The target is an OmpH family outer membrane protein from Thiothrix lacustris.

Target sequence: MTDDEKFARVDMRRINEASLVFHDIEVQVNHLFKELAIRLDTKAKDLMKTEKKLEKKAKIMDAAALVAEVNLLNHQKQEIQEELKIDRQRLEKAYVDARSVMNRKITEVIETIAIKEGYSAVFEVSALVSDERDDITDDVIRQMNDIVTSYKIDY

Starting minibinder sequence: MARRFADGSVDREDRRRFRASFRPLAEREFERLRGSFSSLDARLIEASGGDPDEYWRELWDLLFDDD

This is the structural model for those sequences.
Amino acid sequence: MTDDEKFARVDMRRINEASLVFHDIEVQVNHLFKELAIRLDTKAKDLMKTEKKLEKKAKIMDAAALVAEVNLLNHQKQEIQEELKIDRQRLEKAYVDARSVMNRKITEVIETIAIKEGYSAVFEVSALVSDERDDITDDVIRQMNDIVTSYKIDY
Amino acid sequence: MARRFADGSVDREDRRRFRASFRPLAEREFERLRGSFSSLDARLIEASGGDPDEYWRELWDLLFDDD
């Protein structure tokens, strides 16, 4: 008489692709990308106007004055780059934090299924070379989509 | 229950996913800034011993530098 432990497998990639809450997070991030792009485009266009004015008067300017104006223009370009870096860091943190909360929820769902179905362990498919064990991926996706479909990022 | 999810590796994968989605925006906005780059700026950078194309490469790397 053989006493077999019961194991399951789960595909986290499929969960990421099919969970409605992750799609909602992507929509929120894409909206903020569009807002960022508009702000930066406006600043870039303002710099282009300043640059064209400088080009028109450059041939009649004192050399030291021209160098000073070009240096100021380059500093303004660097400020736009620094702003984009800060905005990227803030949005990246909001994205990663939101996904961390939802990944903890996925772990709770996996644990709930394991207890209910009597699994001793659940393995992520990337840790397995070849496996025909029970696949609970679709059950995890269904439960996640029943529990949560949206999650407000903290931006 | 056996779990293989290290917190650090999940966060690193999520950062990579975000940056892959963000990169097209960054490339488009840098191209707009590069397009505003005047021939005057290029001559002054070259006169100081610089390379305008290297300047743009350095700025692109700045977006993904995690301090």

Every structure and every effect on binding described here is a computed prediction, not a measurement.

The first step, F18M/L33T, is predicted to bind worse than the starting design, which remains the current lead. In the binder's first helix, Phe18 nestles among target Val29, Phe33, Arg88, Leu91, Glu92 and Tyr95, while Leu33 lies against target Ala44 and Ile80. The variant cannot be placed reliably on the target. Both edits remove nonpolar bulk, a plausible cost, but their effects cannot be separated.

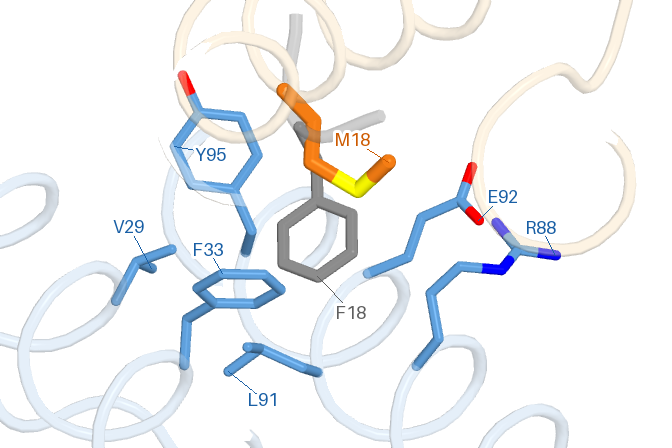
F18M, with the old side chain in gray, the new one in orange, and target residues including Phe33, Leu91 and Tyr95 in blue. Dashes in these pictures mark polar contacts in a single prediction; only those that persist from model to model count as bonds in the text.

S21G outperforms the starting design in silico and becomes the current lead. Ser21, in the first helix, only grazes target Glu26 and Phe33, and glycine keeps just the light touch on Phe33. No new contact explains the gain, though removing a polar side chain may let the helix settle more comfortably beside the ring.

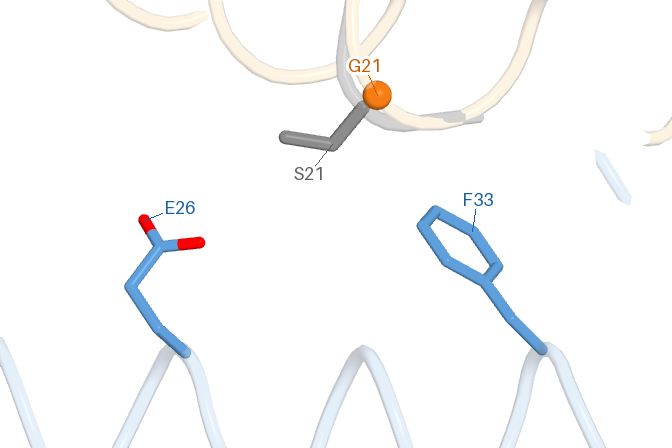
S21G beside target Glu26 and Phe33.

With D11L/D14E, predicted affinity is lower, and the pair is dropped. Early in the first helix, Asp11 rests on target Val96, and Asp14 forms a salt bridge with target Arg99. No dependable binding geometry emerges for the variant. Glutamate keeps the charge, so its extra length may be the trouble, although the leucine could equally be responsible.

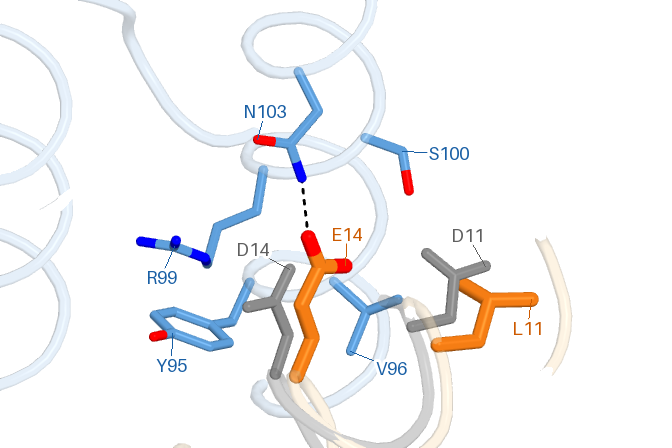
D11L/D14E near target Tyr95, Val96 and Arg99.

A6V leaves predicted binding about the same and is not kept. Neither alanine nor valine makes a lasting target contact from this spot in the binder's N-terminal loop. Farther along, binder Phe22 loses touch with target Leu36 at no evident cost.

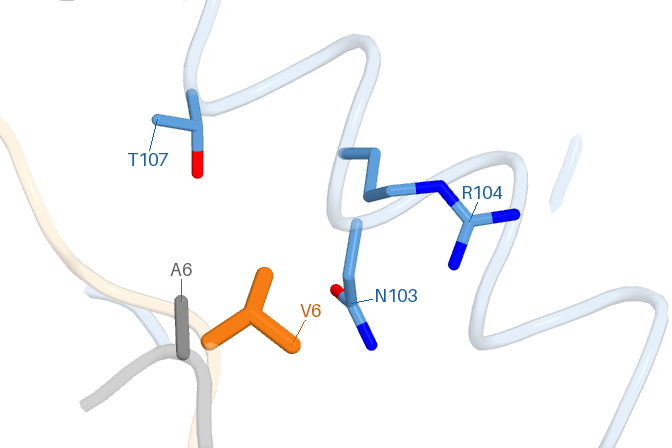
A6V with target Asn103, Arg104 and Thr107.

The calculation is similarly indifferent to D11F, so Asp11 stays. The aspartate sits against target Val96, whereas the larger phenylalanine only brushes it, and binder Tyr55 loses its contact with target Gln78. The ring appears to find no pocket to fill here.

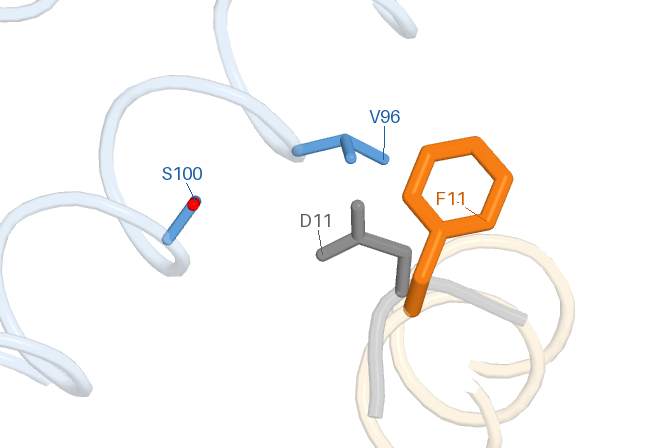
D11F next to target Val96 and Ser100.

F5L is expected neither to help nor to hurt, and is left out. From the N-terminal loop, Phe5 reaches target Met12 and Glu124, while leucine merely skims Glu124. Elsewhere, binder Trp56 gains a contact with target Lys77, and binder Tyr55 parts from target Gln78. The loop's packing may contribute little, or the changes may offset each other.

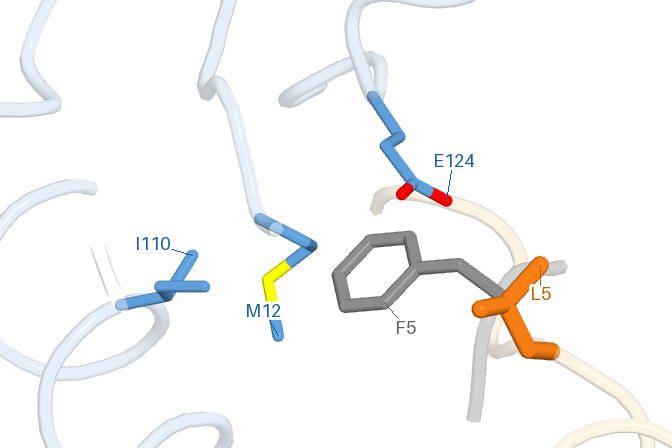
F5L with target Met12, Ile110 and Glu124.

F22W performs about as well as the current lead in silico and is not adopted. Midway along the first helix, Phe22 meets target Phe33, Leu36, Leu84 and Arg88, and tryptophan keeps all but Leu84. Binder Arg17 gains packing against target Arg99, but binder Phe5, Phe18 and Glu29 lose target Met12, Arg88 and Leu40, respectively. The bigger ring seems to fit by rearranging the interface, with no net benefit.

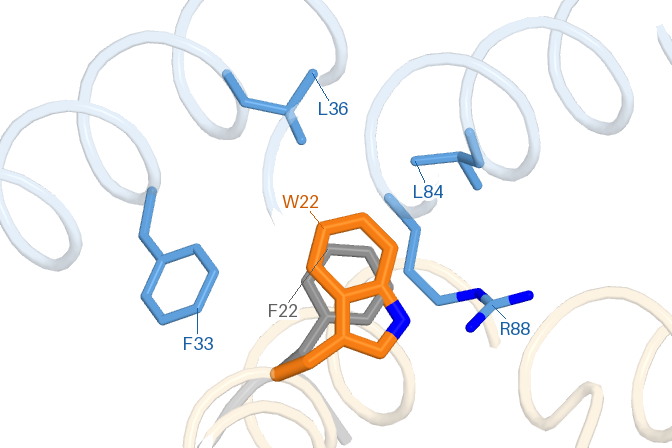
F22W among target Phe33, Leu36, Leu84 and Arg88.

R17L is disfavored by the calculation, so the arginine is retained. Arg17, in the first helix, lies close to target Arg99, and removing one of two neighboring positive charges might look helpful. Yet the leucine variant has no trustworthy placement, and the old contact does not explain why. A long, polar side chain may simply suit these surroundings better.

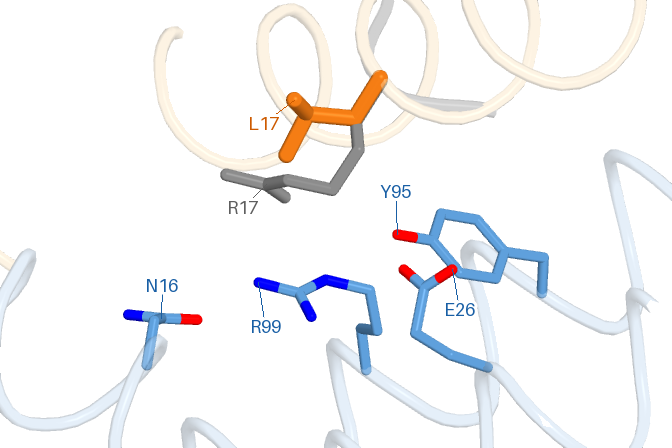
R17L near target Glu26, Tyr95 and Arg99.

L25N is predicted to bind far worse and is discarded. Leu25 extends from the first helix onto target Leu36 and Ala37; with asparagine, the modelled complex becomes uncertain. A likely reason is that an amide gives up hydrogen bonds to water on burial, and these nonpolar side chains offer none in return.

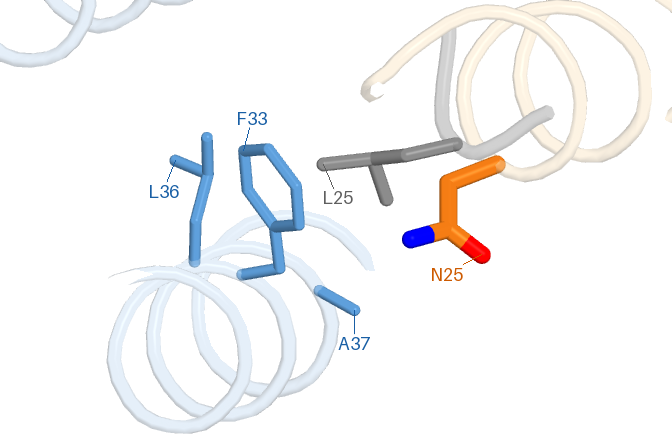
L25N, superimposed on the current lead's pose, with target Phe33, Leu36 and Ala37.

Predicted affinity is lower for D14Q, and the current lead stands. The edit neutralizes and lengthens the binder side chain that pairs with target Arg99, and the glutamine's own contacts cannot be assigned with confidence. As this edit comes alone, it suggests that the aspartate's charge, its short reach or both matter here.

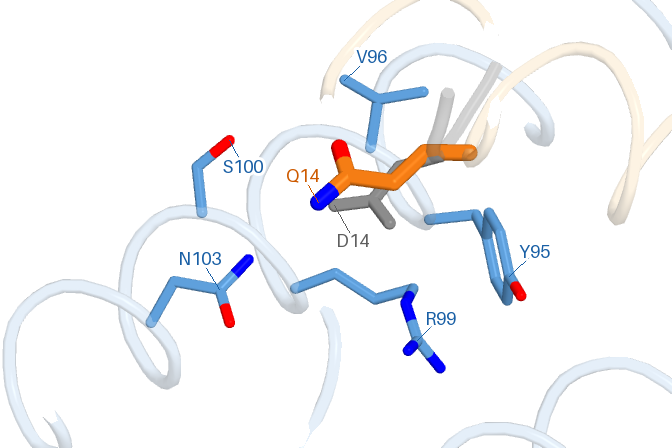
D14Q with target Val96, Arg99 and Asn103.

I45Q makes no appreciable difference to predicted affinity and is not carried forward. Ile45, late in the first helix, has only a glancing contact with target Asn74, and glutamine finds no consistent partner. Binder Leu33 and Tyr55 also let go of target Ile80 and Gln78, respectively. The position looks peripheral.

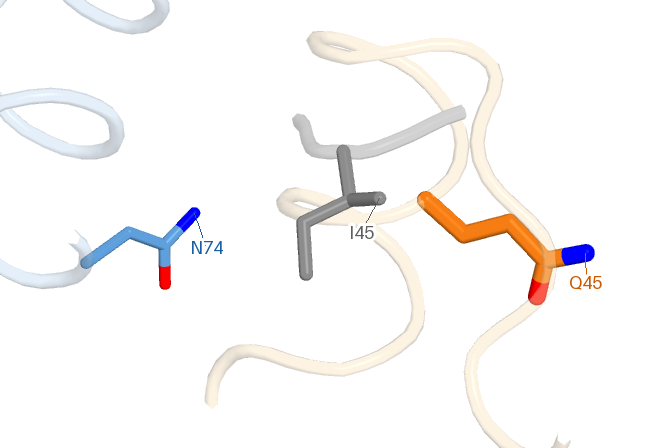
I45Q beside target Asn74.

L63V, in the second helix, comes out level with the current lead in silico and is set aside. Like leucine, valine leans on target Leu84 and makes a backbone hydrogen bond to target Arg88, which probably explains the tolerance. Meanwhile, binder Phe5 trades target Met12 for Phe123, and binder Tyr55 loses target Gln78.

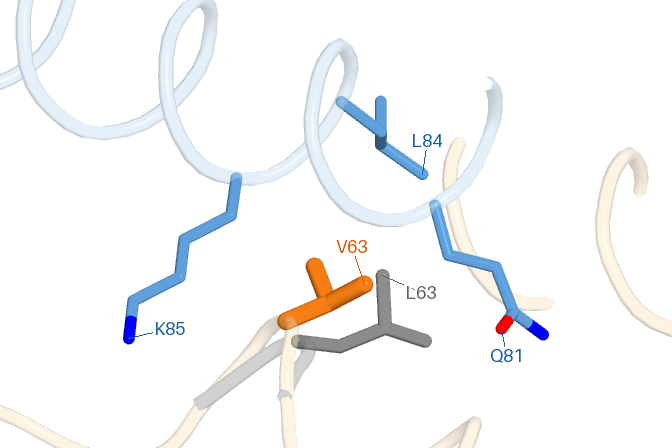
L63V with target Gln81, Leu84 and Lys85.

At the same position, L63Q is also predicted to bind about equally well, so leucine stays. Glutamine preserves the contacts with target Leu84 and Arg88, and also lies along target Lys85 and hydrogen bonds to its backbone. Further hydrogen bonds join the backbone of binder Leu62 to target Lys85, and binder Asp66 to target Gln89. Such bonds may add little because they replace similar ones to water.

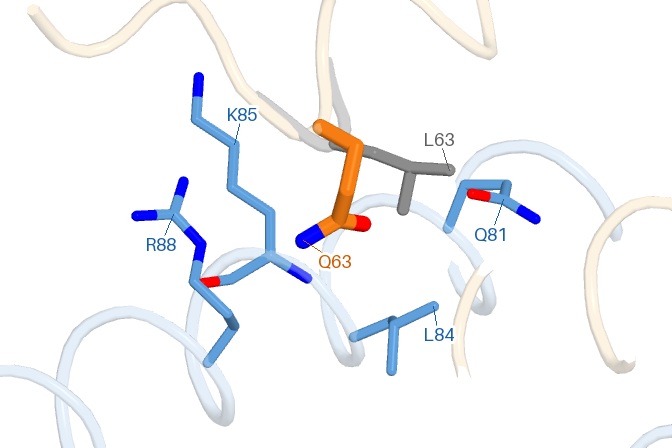
L63Q with target Leu84, Lys85 and Arg88.

G21A/F37Q underperforms in silico, and neither of these first-helix edits is kept. Alanine presses against target Phe33, which glycine hardly reaches. Phe37 lies along target Lys77, whereas glutamine makes only faint contact with Lys77 and Glu51, and binder Tyr55 again loses target Gln78. Crowding at position 21 would fit the earlier gain from glycine, but losing the ring's packing is just as plausible a cause.

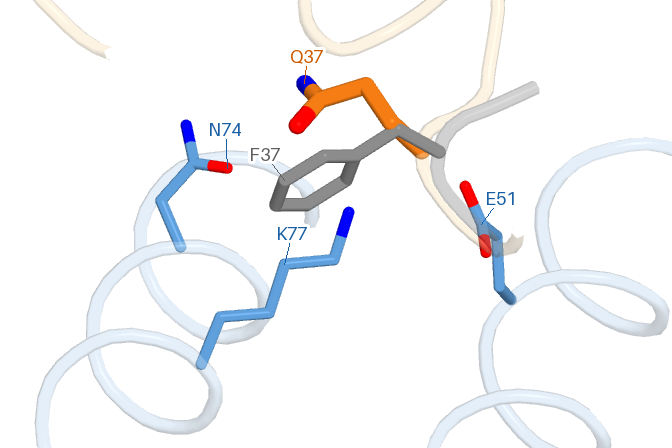
F37Q near target Glu51, Asn74 and Lys77.

F5I/R17Y is expected to hurt binding severely and is rejected. It removes the loop ring that meets target Met12 and Glu124, along with the binder arginine near target Arg99, and the resulting complex is too uncertain to interpret. The neutral F5L and unfavorable R17L cast suspicion on position 17, but isoleucine and tyrosine are not tested separately.

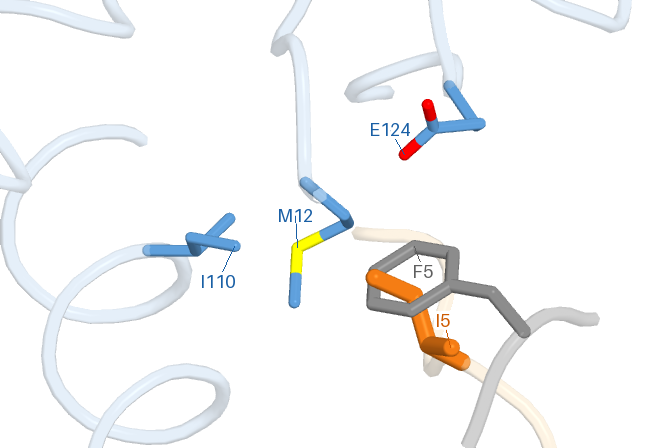
F5I with target Met12, Ile110 and Glu124.

The calculation disfavors D14W/L63D, leaving the current lead unchanged. Tryptophan cannot reproduce the salt bridge from binder Asp14 to target Arg99, and aspartate puts a charge where binder Leu63 meets the nonpolar target Leu84. Either could be costly, and the variant gives no reliable structure from which to judge.

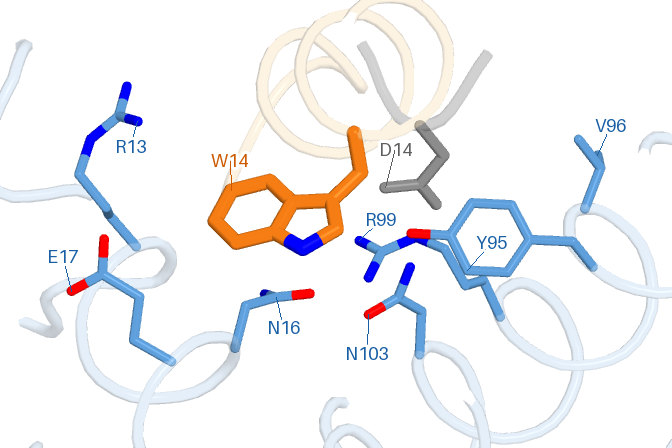
D14W near target Tyr95, Val96, Arg99 and Asn103.

For F18M/A26G, predicted affinity is far lower, and the pair is dropped. Binder Phe18 again gives up its seat among target residues such as Phe33, Leu91 and Tyr95, while binder Ala26 has only a slight contact with target Leu84 to lose. How the variant would sit is unclear. Both steps containing F18M fare poorly, which suggests that the ring matters, though neither isolates it. Another glycine so close to Gly21 could also weaken the first helix.

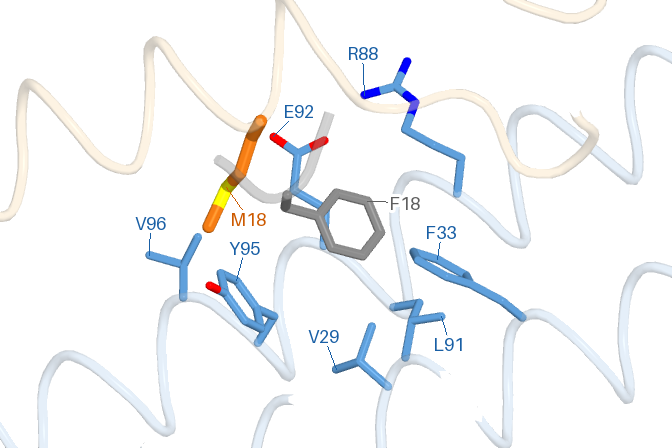
F18M, superimposed on the current lead's pose, with target residues including Val29, Phe33, Leu91 and Tyr95.

E29F is predicted to bind better and joins S21G in the current lead. Glu29, in the first helix, rests against target Leu40, and phenylalanine spans both Leu40 and Ile80. An aromatic ring presumably suits this hydrophobic patch better than a carboxylate does. Binder Trp56 gains contact with target Lys77, and new hydrogen bonds link the backbone of binder Leu59 to target Gln81 and binder Asp66 to target Gln89. In exchange, binder Phe22 and Leu33 lose target Leu36 and Ile80, respectively.

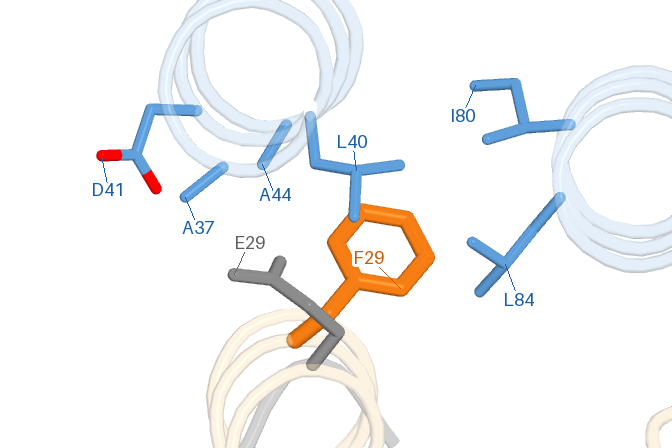
E29F among target Leu40, Asp41, Ala44 and Ile80.

E58R/L62G is strongly favored by the calculation, and both second-helix edits are kept. Position 58 has no persistent target contact as either glutamate or arginine, and position 62 only skirts target Gln81 and Lys85 before and after. The differences lie elsewhere: binder Phe5, Leu33 and Phe37 pick up target Val10, Leu47 and Leu73, respectively, while binder Arg32 leaves target Ala44. The local contacts do not explain so large a gain. Reversing a charge or removing bulk may let the binder seat differently, but neither edit can be credited alone.

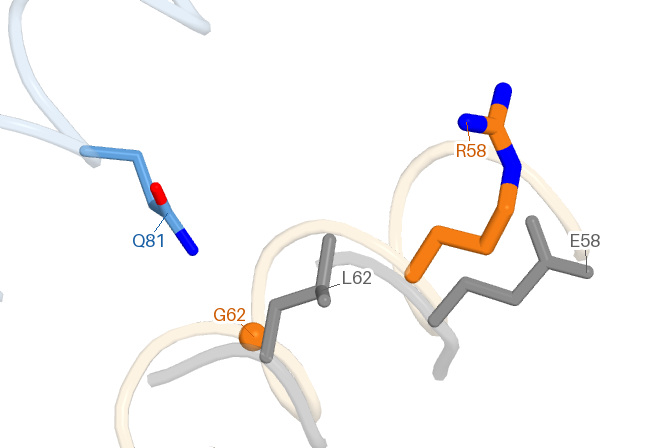
E58R/L62G with target Gln81.

The best design overall carries S21G/E29F/E58R/L62G. It is predicted to bind far better than the starting design, and its interface is modelled with confidence.

Final sequence: MARRFADGSVDREDRRRFRAGFRPLAERFFERLRGSFSSLDARLIEASGGDPDEYWRRLWDGLFDDD

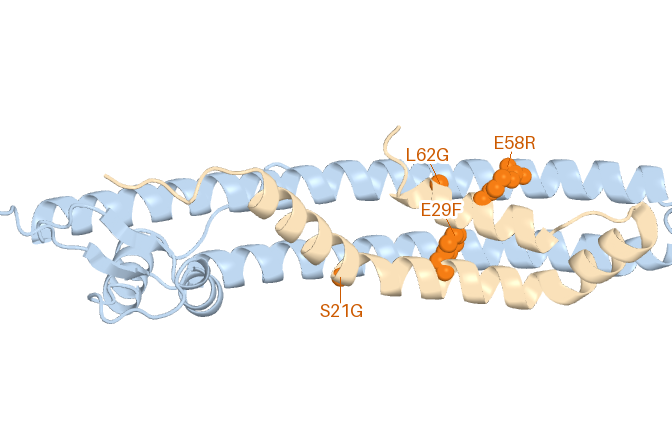
The whole final complex, with the target in pale blue, the binder in pale orange, and side chains that differ from the start as orange spheres.

Against this target, the predictions favor a long hydrophobic face on the binder's first helix. Binder Phe18 and Phe22 supply aromatic rings around target Phe33, with tryptophan tolerated at 22. Binder Leu25 covers target Leu36 and Ala37, and binder Phe29 is preferred to glutamate beside target Leu40 and Ile80. Binder Leu33 and Phe37 continue this face toward target Leu47 and Leu73, although neither is edited alone. Glycine is the favored choice among those tried at binder position 21.

Among the binder's polar residues, the predictions favor Asp14 opposite target Arg99, and Arg17 despite the like charge nearby. The final model also has salt bridges from binder Arg15 and Arg19 to target Glu92 and from binder Arg32 to target Asp41, none of them tested directly. In the second helix, Arg58 and Gly62 are favored as a pair, and position 63 accepts leucine, valine or glutamine. The single edits at binder positions 5, 6, 11 and 45 change little.

The predictions argue most clearly against a polar residue such as asparagine at binder position 25, and also against replacing Asp14 or Arg17. On the weaker evidence of paired edits, they discourage giving up the rings at 18 and 37, shrinking Leu33, placing glycine at 26 or putting an acid at 63.